# An antibody Fv against a RelE/StbE family toxin

The target was a type II toxin-antitoxin system mRNA interferase toxin of the RelE/StbE family, from Verrucomicrobiota.

Target sequence: MLIDLSKRFRTRIRAFPKSRRREIARVIDAVRDGFGAPHLHSGLGIRRLQGNYFACRAGLKLRLVFRARAGVLYFITAGNHDEVEAFMKSL

Starting Fv, with the heavy and light chains each numbered sequentially: VH: DVQLKQSGPGLVQPSQSLSITCTVSGFSLSKYVVHWVRQSPGKGLEWLGVIFKDGRKPYNAAFISRLTISKDNSKSQVFFKMNSLQANDTGIYYCGRTNSDEVIAYWGQGTSVTVSS VL: DIQMTQTTSSLSASLGDRVTISCRASQDIFDDLNWYQQKPDGTVKLLIYYTNKLNSGVPSRFSGSGSGTDYSLTISNLEQEDIATYFCQQLLVFPATFGGGTKLEIK

Modelled complex:
């Protein structure tokens, strides 16, 4: 799988402390390596939102939203439960 | 109209290299992704690799050691090279462009390749 | 790698029939399943993408369905031009993988 990060995603991640950004990077790498292997999903909290949009967990309250298509994972935004719901409604 | 026209030798001797040129029209290679797929009697349809507009070139791991995909945007050409061909590499080789939904939707006519002594 | 299985390698049917071609993925592919038609001359066309989306110019007698690991292509009112081999394909993850094909013959 290839990883792409949207401008929106990069902007949101810059607002986090360095330690949190390193945790997010580790989660992204784990999703890249485990996506399409369901037995590896349980620790990541990967779930389908709608269509080709997915979410995964990056800590207790933070979720990363990505699109999976054509061998590419496009990380689009990050947020809590309500922010993710609001993002999905804006589509 | 979108077209992909393939050229290259149809007969290859064992251990030799295969080169295929996919010449495109009706679109810009700087804006679209091109895949390579082959069909063989023993393995059916196999995806070989892709070249993205940003230069990334994921290859099928089974072919990565002998496969090179490249392109020249100004000439509207995608180049496919595979080394060390053997008899089980006999088949039909296709280039294909994705549509706006990132699915391979436009296929070349195919290049029939026979590997024989 | 995700294996794609078409258990039926060939199918024989009459003109006007409704036929269904099955495809199974070795794991959930989240509806990212495409169908291709290969004519006897080697010409390949995209029919259906993302399970049920009809590609431009494809007759409405072609339809797709499924979810999870189990997917189907249905051809209603079978016509002579539908003599072909039909392949399912996933492109969710690399390497992209194809089913073994189902060859459709008309009695």
């Amino acid at each position: 799988m290839l990883i792409d990060l949207s401008k929106r995603f990069r902007t949101r991640i810059r607002a986090f402390p360095k330690s949190r950004r390193r945790e997010i990077a580790r989660v992204i790498d784990a999703v890249r390596d485990g996506f399409g292997a369901p037995h590896l999903h349980s620790g990541l909290g990967i779930r389908r939102l709608q269509g080709n949009y997915f979410a995964c967990r990056a800590g207790l309250k933070l979720r990363l939203v990505f699109r999976a298509r054509a061998g590419v994972l496009y990380f689009i935004t990050a947020g809590n439960h309500d922010e993710v719901e609001a993002f999905m409604k804006s589509l | 109209d979108v077209q992909l026209k393939q050229s290259g030798p149809g007969l290859v001797q064992p251990s030799q290299s295969l080169s295929i040129t996919c010449t495109v029209s009706g679109f810009s290679l700087s804006k679209y992704v091109v895949h390579w797929v082959r069909q063989s009697p023993g393995k059916g349809l196999e995806w070989l690799g892709v070249i993205f507009k940003d230069g990334r070139k994921p290859y099928n791991a089974a072919f990565i050691s002998r496969l090179t995909i490249s392109k020249d945007n100004s000439k509207s050409q995608v180049f496919f090279k595979m080394n060390s061909l053997q008899a089980n590499d006999t088949g039909i080789y296709y280039c294909g462009r994705t549509n706006s939904d990132e699915v391979i939707a436009y296929w070349g006519q195919g290049t029939s390749v026979t590997v024989s002594s | 790698d995700i294996q794609m299985t078409q258990t039926t390698s060939s199918l024989s049917a009459s003109l006007g029939d409704r036929v269904t071609i099955s495809c199974r993925a070795s794991q959930d592919i989240f509806d990212d399943l495409n169908w291709y038609q290969q004519k006897p001359d080697g010409t390949v066309k995209l029919l259906i993408y993302y399970t049920n989306k009809l590609n431009s110019g494809v007759p409405s007698r072609f339809s797709g369905s499924g979810s999870g690991t189990d997917y189907s292509l249905t051809i209603s009112n079978l016509e002579q031009e539908d003599i072909a081999t039909y392949f399912c394909q996933q492109l969710l993850v690399f390497p992209a993988t194809f089913g073994g094909g189902t060859k459709l013959e008309i009695k």

All structures and effects on binding described here were computed with a model, and none was measured.

## Heavy CDR2 at the target's N-terminal strand

The first candidate, heavy F52L, ranked about level with the starting design, which remained the current lead. Heavy Phe52 had rested against target Leu2 and Val72, whereas leucine only grazed Leu2. Among other shifts, heavy Arg56 gained a hydrogen bond to the backbone of target Ile3, and light Phe30 lost its backbone hydrogen bond to target Arg48, so gains and losses may have cancelled.

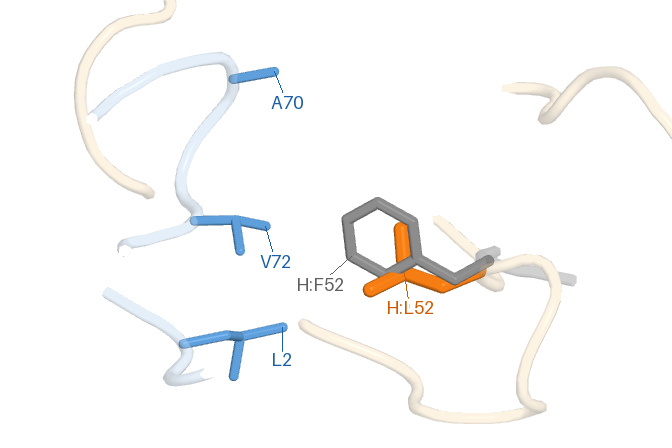
Heavy F52L, with the old side chain in gray, the new one in orange, and target Leu2, Ala70 and Val72 in blue. The close-ups each come from a single predicted structure, whose polar contacts are dashed; the text goes by what most predictions agree on, which may be fewer bonds.

## Light CDR3 and CDR1

Light L92Y ranked far lower than the current lead. Light Leu92 had nestled against target Phe35 and Ala68 while its backbone hydrogen-bonded to that of target Gly71. The tyrosine variant could not be placed reliably, perhaps because the larger ring did not fit where the backbones met.

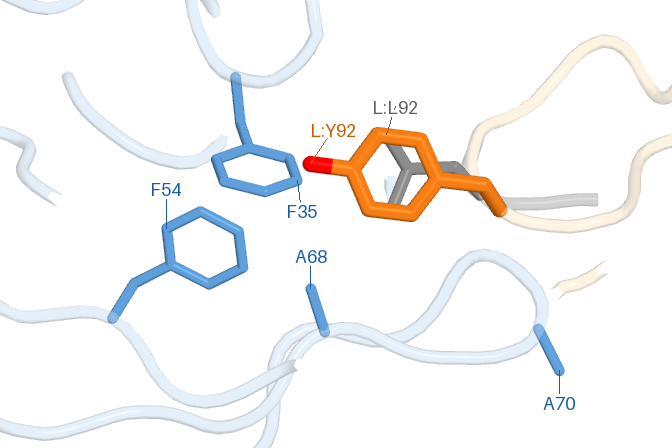
Light L92Y beside target Phe35, Phe54, Ala68 and Ala70.

With light D31S, predicted affinity was much lower. Light Asp31 had formed a salt bridge with target Arg48, and the serine variant gave no dependable complex. Serine is polar but neutral, which suggested that the charge mattered.

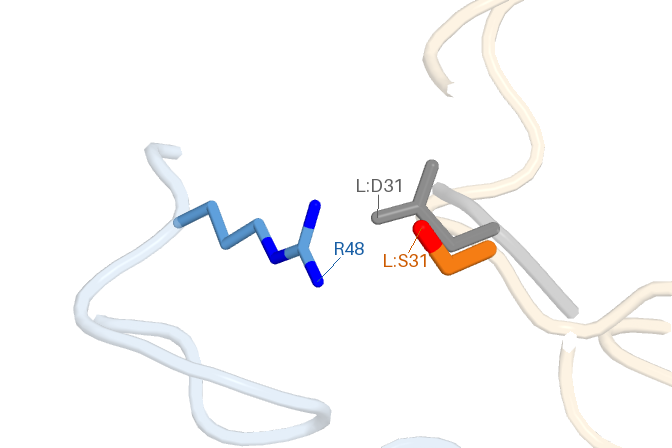
Light D31S and target Arg48.

Light F94I left the prediction essentially unchanged and was not kept. Light Phe94 had covered target Leu2, Ala70 and Gly71, of which isoleucine retained only Gly71. A smaller hydrophobic side chain was apparently enough here.

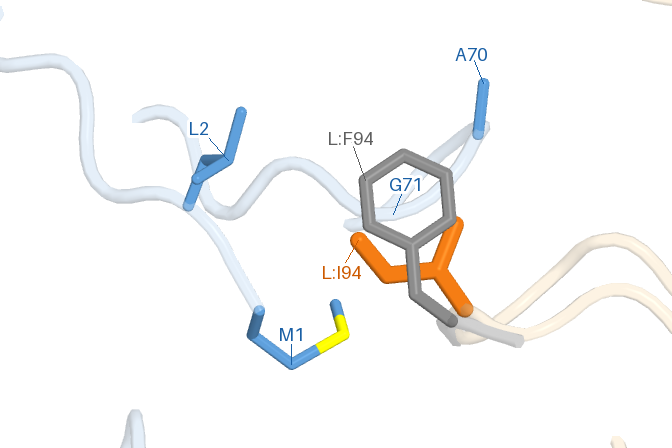
Light F94I near target Met1, Leu2, Ala70 and Gly71.

Light F94S, at the same position, came out far behind in the prediction. The model could not settle on a binding mode for it. Small, polar serine probably offered too little nonpolar surface to replace the ring against target Leu2, Ala70 and Gly71.

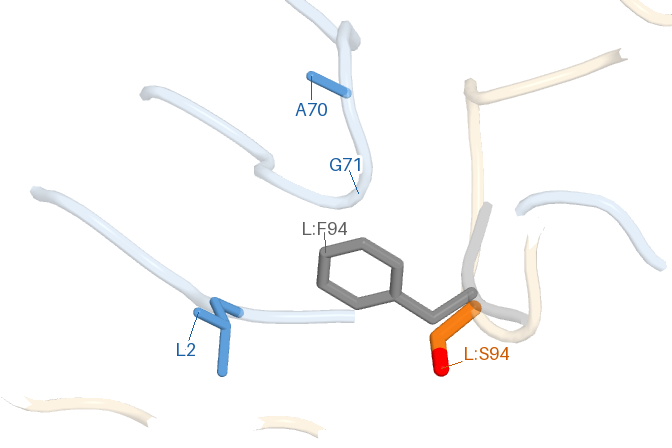
Light F94S laid onto the earlier design's pose, with target Leu2, Ala70 and Gly71.

Light D31G was predicted to diminish binding sharply. Glycine removed the carboxylate that had paired with target Arg48, and the Fv's placement became uncertain. Added loop flexibility may have contributed, but the lost charge was what it shared with serine.

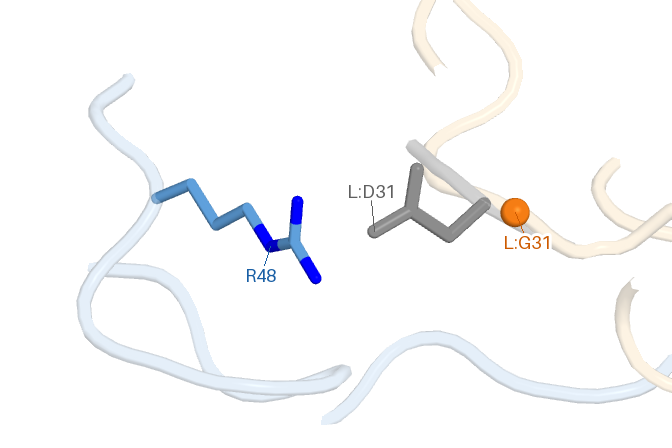
Light D31G shown with target Arg48.

The light L92H candidate was far inferior by the score. No trustworthy arrangement replaced leucine's contacts with target Phe35, Ala68 and Gly71. Histidine is smaller than tyrosine, but a flat, polar ring seemed similarly ill suited to this hydrophobic spot.

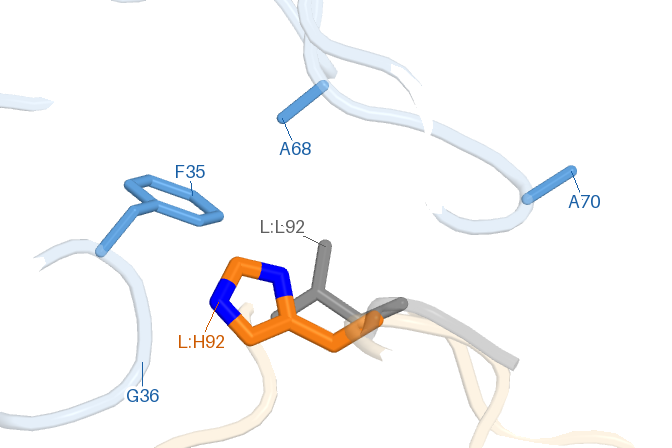
Light L92H laid onto the earlier design's pose, with target Phe35, Gly36, Ala68 and Ala70.

## Heavy CDR2 opposite target Asp4

Heavy R56I ranked much lower than the current lead. Heavy Arg56 had both leaned on target Leu2 and made a salt bridge with target Asp4. Isoleucine, which gave no convincing complex, is hydrophobic but presumably lacked the necessary reach and positive charge.

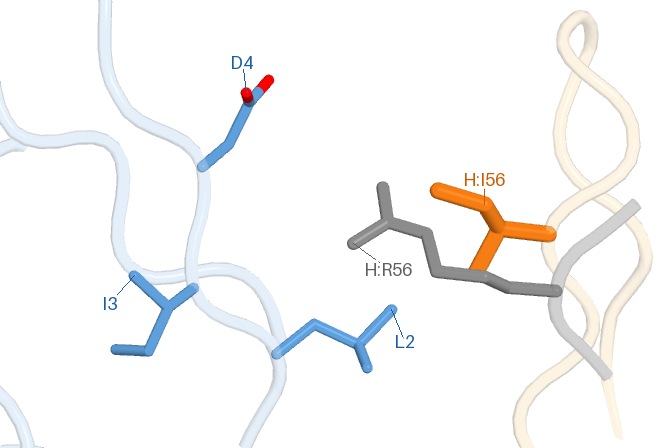
Heavy R56I alongside target Leu2, Ile3 and Asp4.

## The light chain loops around target Phe35, Arg48 and Gly71

Light F30Y was predicted to boost binding and became the current lead. Like phenylalanine, tyrosine lay against target Phe35, Arg48 and Phe54 and made a backbone hydrogen bond to Arg48. Its hydroxyl may have suited a partly exposed site, but the unchanged contacts did not explain the gain.

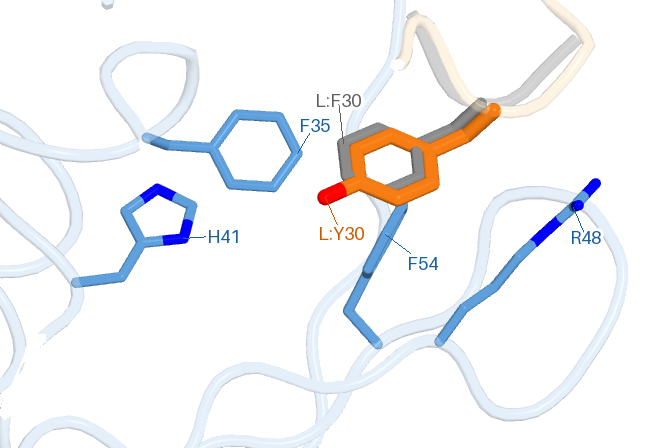
Light F30Y among target Phe35, His41, Arg48 and Phe54.

Added to this lead, light L92F came out far behind in the prediction. Leucine's fit against target Phe35 and Ala68 again gave way to an unreliable model. Since phenylalanine is nonpolar, the simplest reading of all three ring substitutions was a problem of shape, possibly disturbing the backbone pairing with target Gly71.

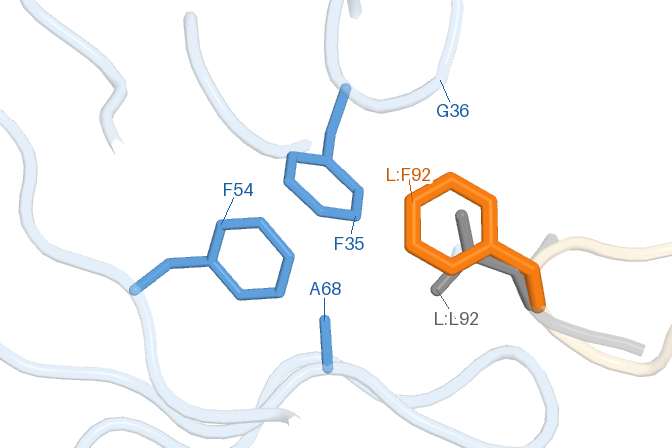
Light L92F near target Phe35, Gly36, Phe54 and Ala68.

Predicted affinity was far lower for light F94R. In the current lead, light Phe94 sat against target Ala70 and Gly71, but with arginine the Fv found no well-defined position. Taken with isoleucine and serine, this suggested that the site needed hydrophobic character more than sheer size.

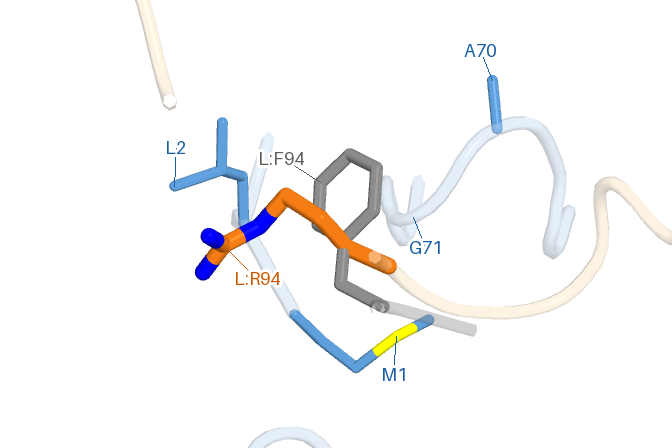
Light F94R with target Met1, Leu2, Ala70 and Gly71.

Light Y50K, in CDR2, ranked lower. Light Tyr50 had hydrogen-bonded to target Arg48 and the backbone of target Gly51, while lysine made no lasting contact. Heavy Asp101 also lost its backbone hydrogen bond to target Arg69, and heavy Glu102 its salt bridge to target Arg67. Another positive charge was plausibly unwelcome among these arginines.

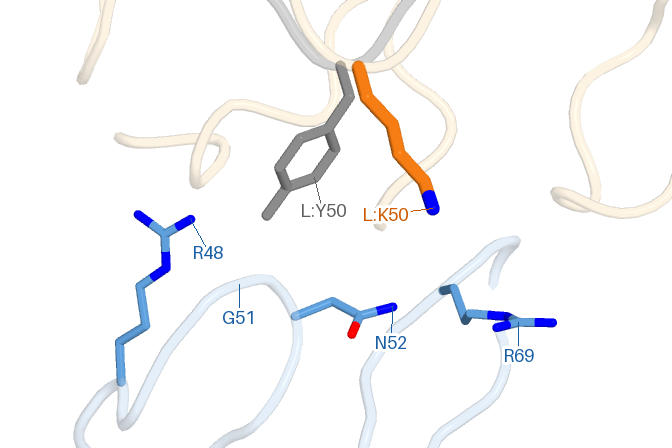
Light Y50K beside target Arg48, Gly51, Asn52 and Arg69.

## Heavy CDR2 over target Leu2

Heavy F52M came out ahead in the prediction and joined light F30Y in the current lead. Methionine kept the packing against target Leu2 but gave up target Val72. Heavy Arg56 gained a hydrogen bond to the backbone of target Ile3, although heavy Asp54 approached the like-charged target Asp4 and heavy Glu102 lost its salt bridge to target Arg67. Leucine had brought the same hydrogen bond without benefit, so flexible methionine's fuller contact with Leu2 may have set the two apart. Why it outranked phenylalanine was less clear.

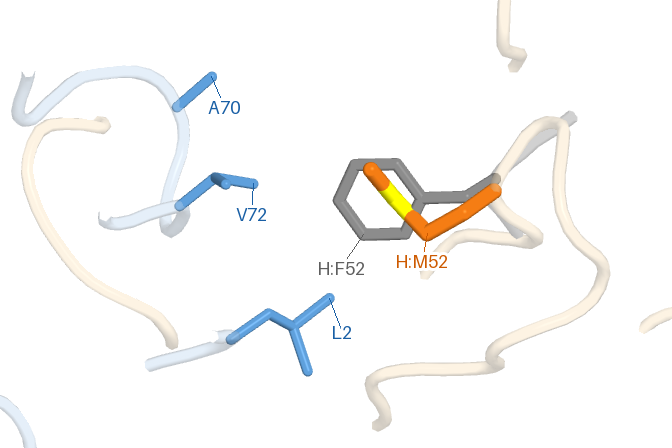
Heavy F52M next to target Leu2, Ala70 and Val72.

## Light CDR1 and heavy CDR3

Light D31G, repeated on this new background, was far inferior by the score. This time the complex could be modelled, and glycine made no persistent contact in place of the salt bridge to target Arg48. Neighbouring light Tyr30 also lost its backbone hydrogen bond to that arginine, and a new hydrogen bond from light Tyr50 to target Arg69 evidently did not compensate. The aspartate may therefore have helped hold Arg48 against the loop.

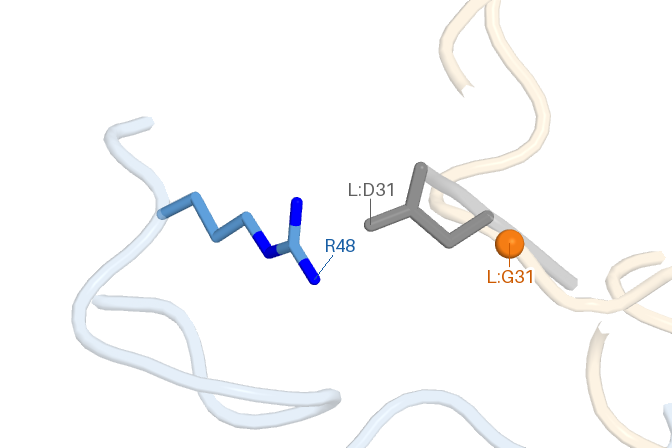
Light D31G opposite target Arg48.

Heavy S100D, in CDR3, made no appreciable difference to the ranking and was not carried forward. Neither serine nor aspartate engaged the target consistently, so the added negative charge probably had no partner to benefit from.

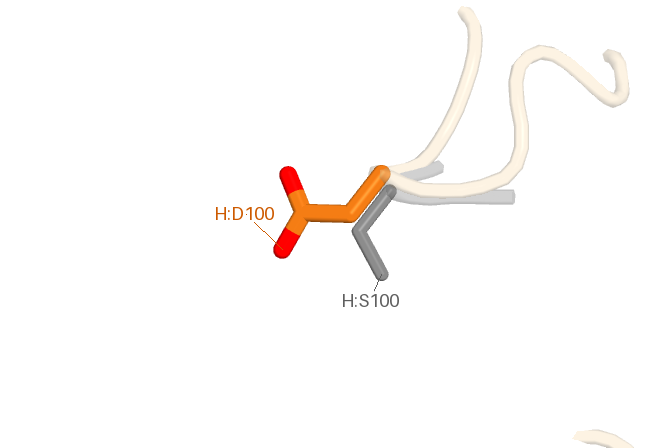
Heavy S100D, with no target residue near enough to be drawn.

Light Y30D was predicted to diminish binding greatly. It removed the ring that had spanned target Phe35, Arg48 and Phe54, and no credible binding mode emerged. Although an acid beside an arginine might look attractive, aromatic packing appeared to be what this position supplied.

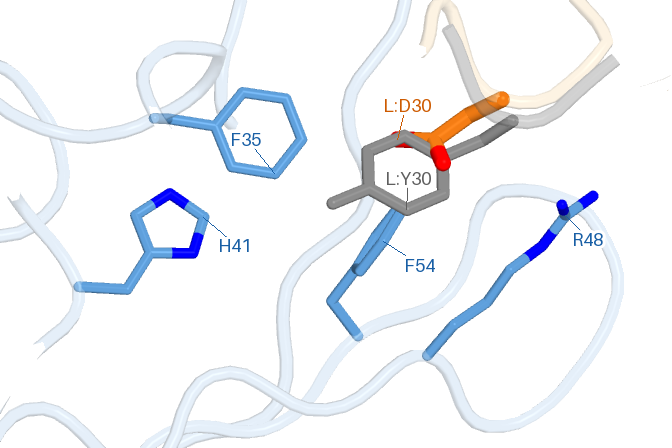
Light Y30D with target Phe35, His41, Arg48 and Phe54.

Light Q27Y ranked higher and became the current lead. Light Gln27 had touched target Gly36 and Pro38 and hydrogen-bonded to the Gly36 backbone. Tyrosine instead settled against target Pro38 and His39, and heavy Glu102 regained its salt bridge to target Arg67. Aromatic rings often stack well on proline and histidine, which may have outweighed the lost hydrogen bond.

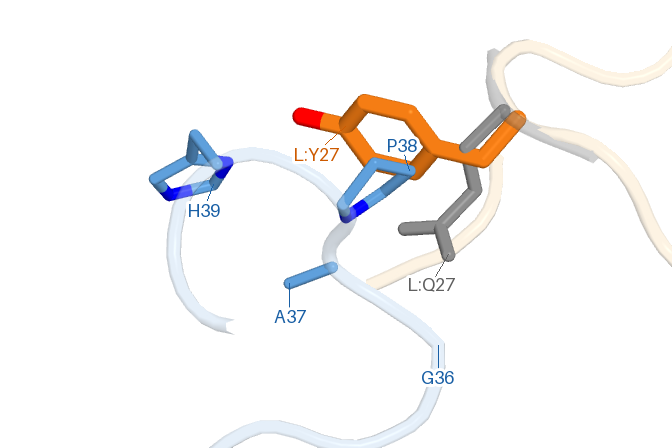
Light Q27Y beside target Gly36, Ala37, Pro38 and His39.

## The whole interface

The best design combined light F30Y, heavy F52M and light Q27Y. It ranked far higher than the start, and its interface was predicted with confidence.

Its sequence: VH: DVQLKQSGPGLVQPSQSLSITCTVSGFSLSKYVVHWVRQSPGKGLEWLGVIMKDGRKPYNAAFISRLTISKDNSKSQVFFKMNSLQANDTGIYYCGRTNSDEVIAYWGQGTSVTVSS VL: DIQMTQTTSSLSASLGDRVTISCRASYDIYDDLNWYQQKPDGTVKLLIYYTNKLNSGVPSRFSGSGSGTDYSLTISNLEQEDIATYFCQQLLVFPATFGGGTKLEIK

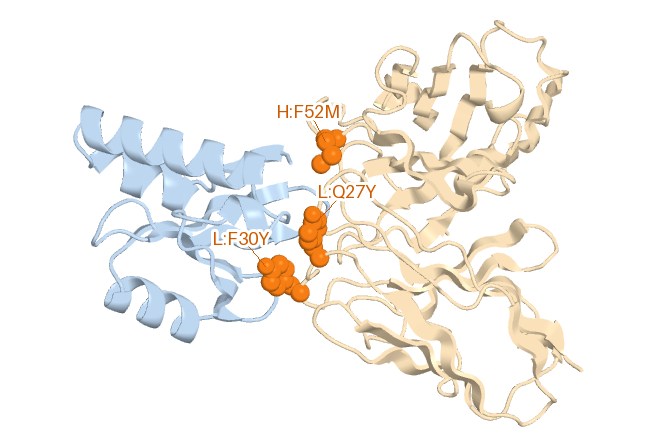
The final complex, with the target in pale blue, the binder in pale orange and the side chains that differ from the start as orange spheres.

On the light chain, the predictions favored tyrosine at position 30 against target Phe35, Arg48 and Phe54, and at position 27 against target Pro38 and His39. Target Arg48 was best served by an acid at light 31 and a hydrogen-bonding tyrosine at light 50. Where light CDR3 paired with the backbone of target Ala70 and Gly71, the preference was for leucine at light 92 and a hydrophobe, phenylalanine or isoleucine, at light 94.

On the heavy chain, they favored methionine at position 52 over target Leu2, and arginine at position 56 reaching target Asp4. Light Asp32 and heavy Glu102 paired with target Arg69 and Arg67 respectively, though neither acid was varied.

The changes to avoid, by these predictions, were rings at light 92, polar or charged residues at light 94, an acid replacing the ring at light 30, lysine at light 50, and loss of the charge at light 31 or heavy 56.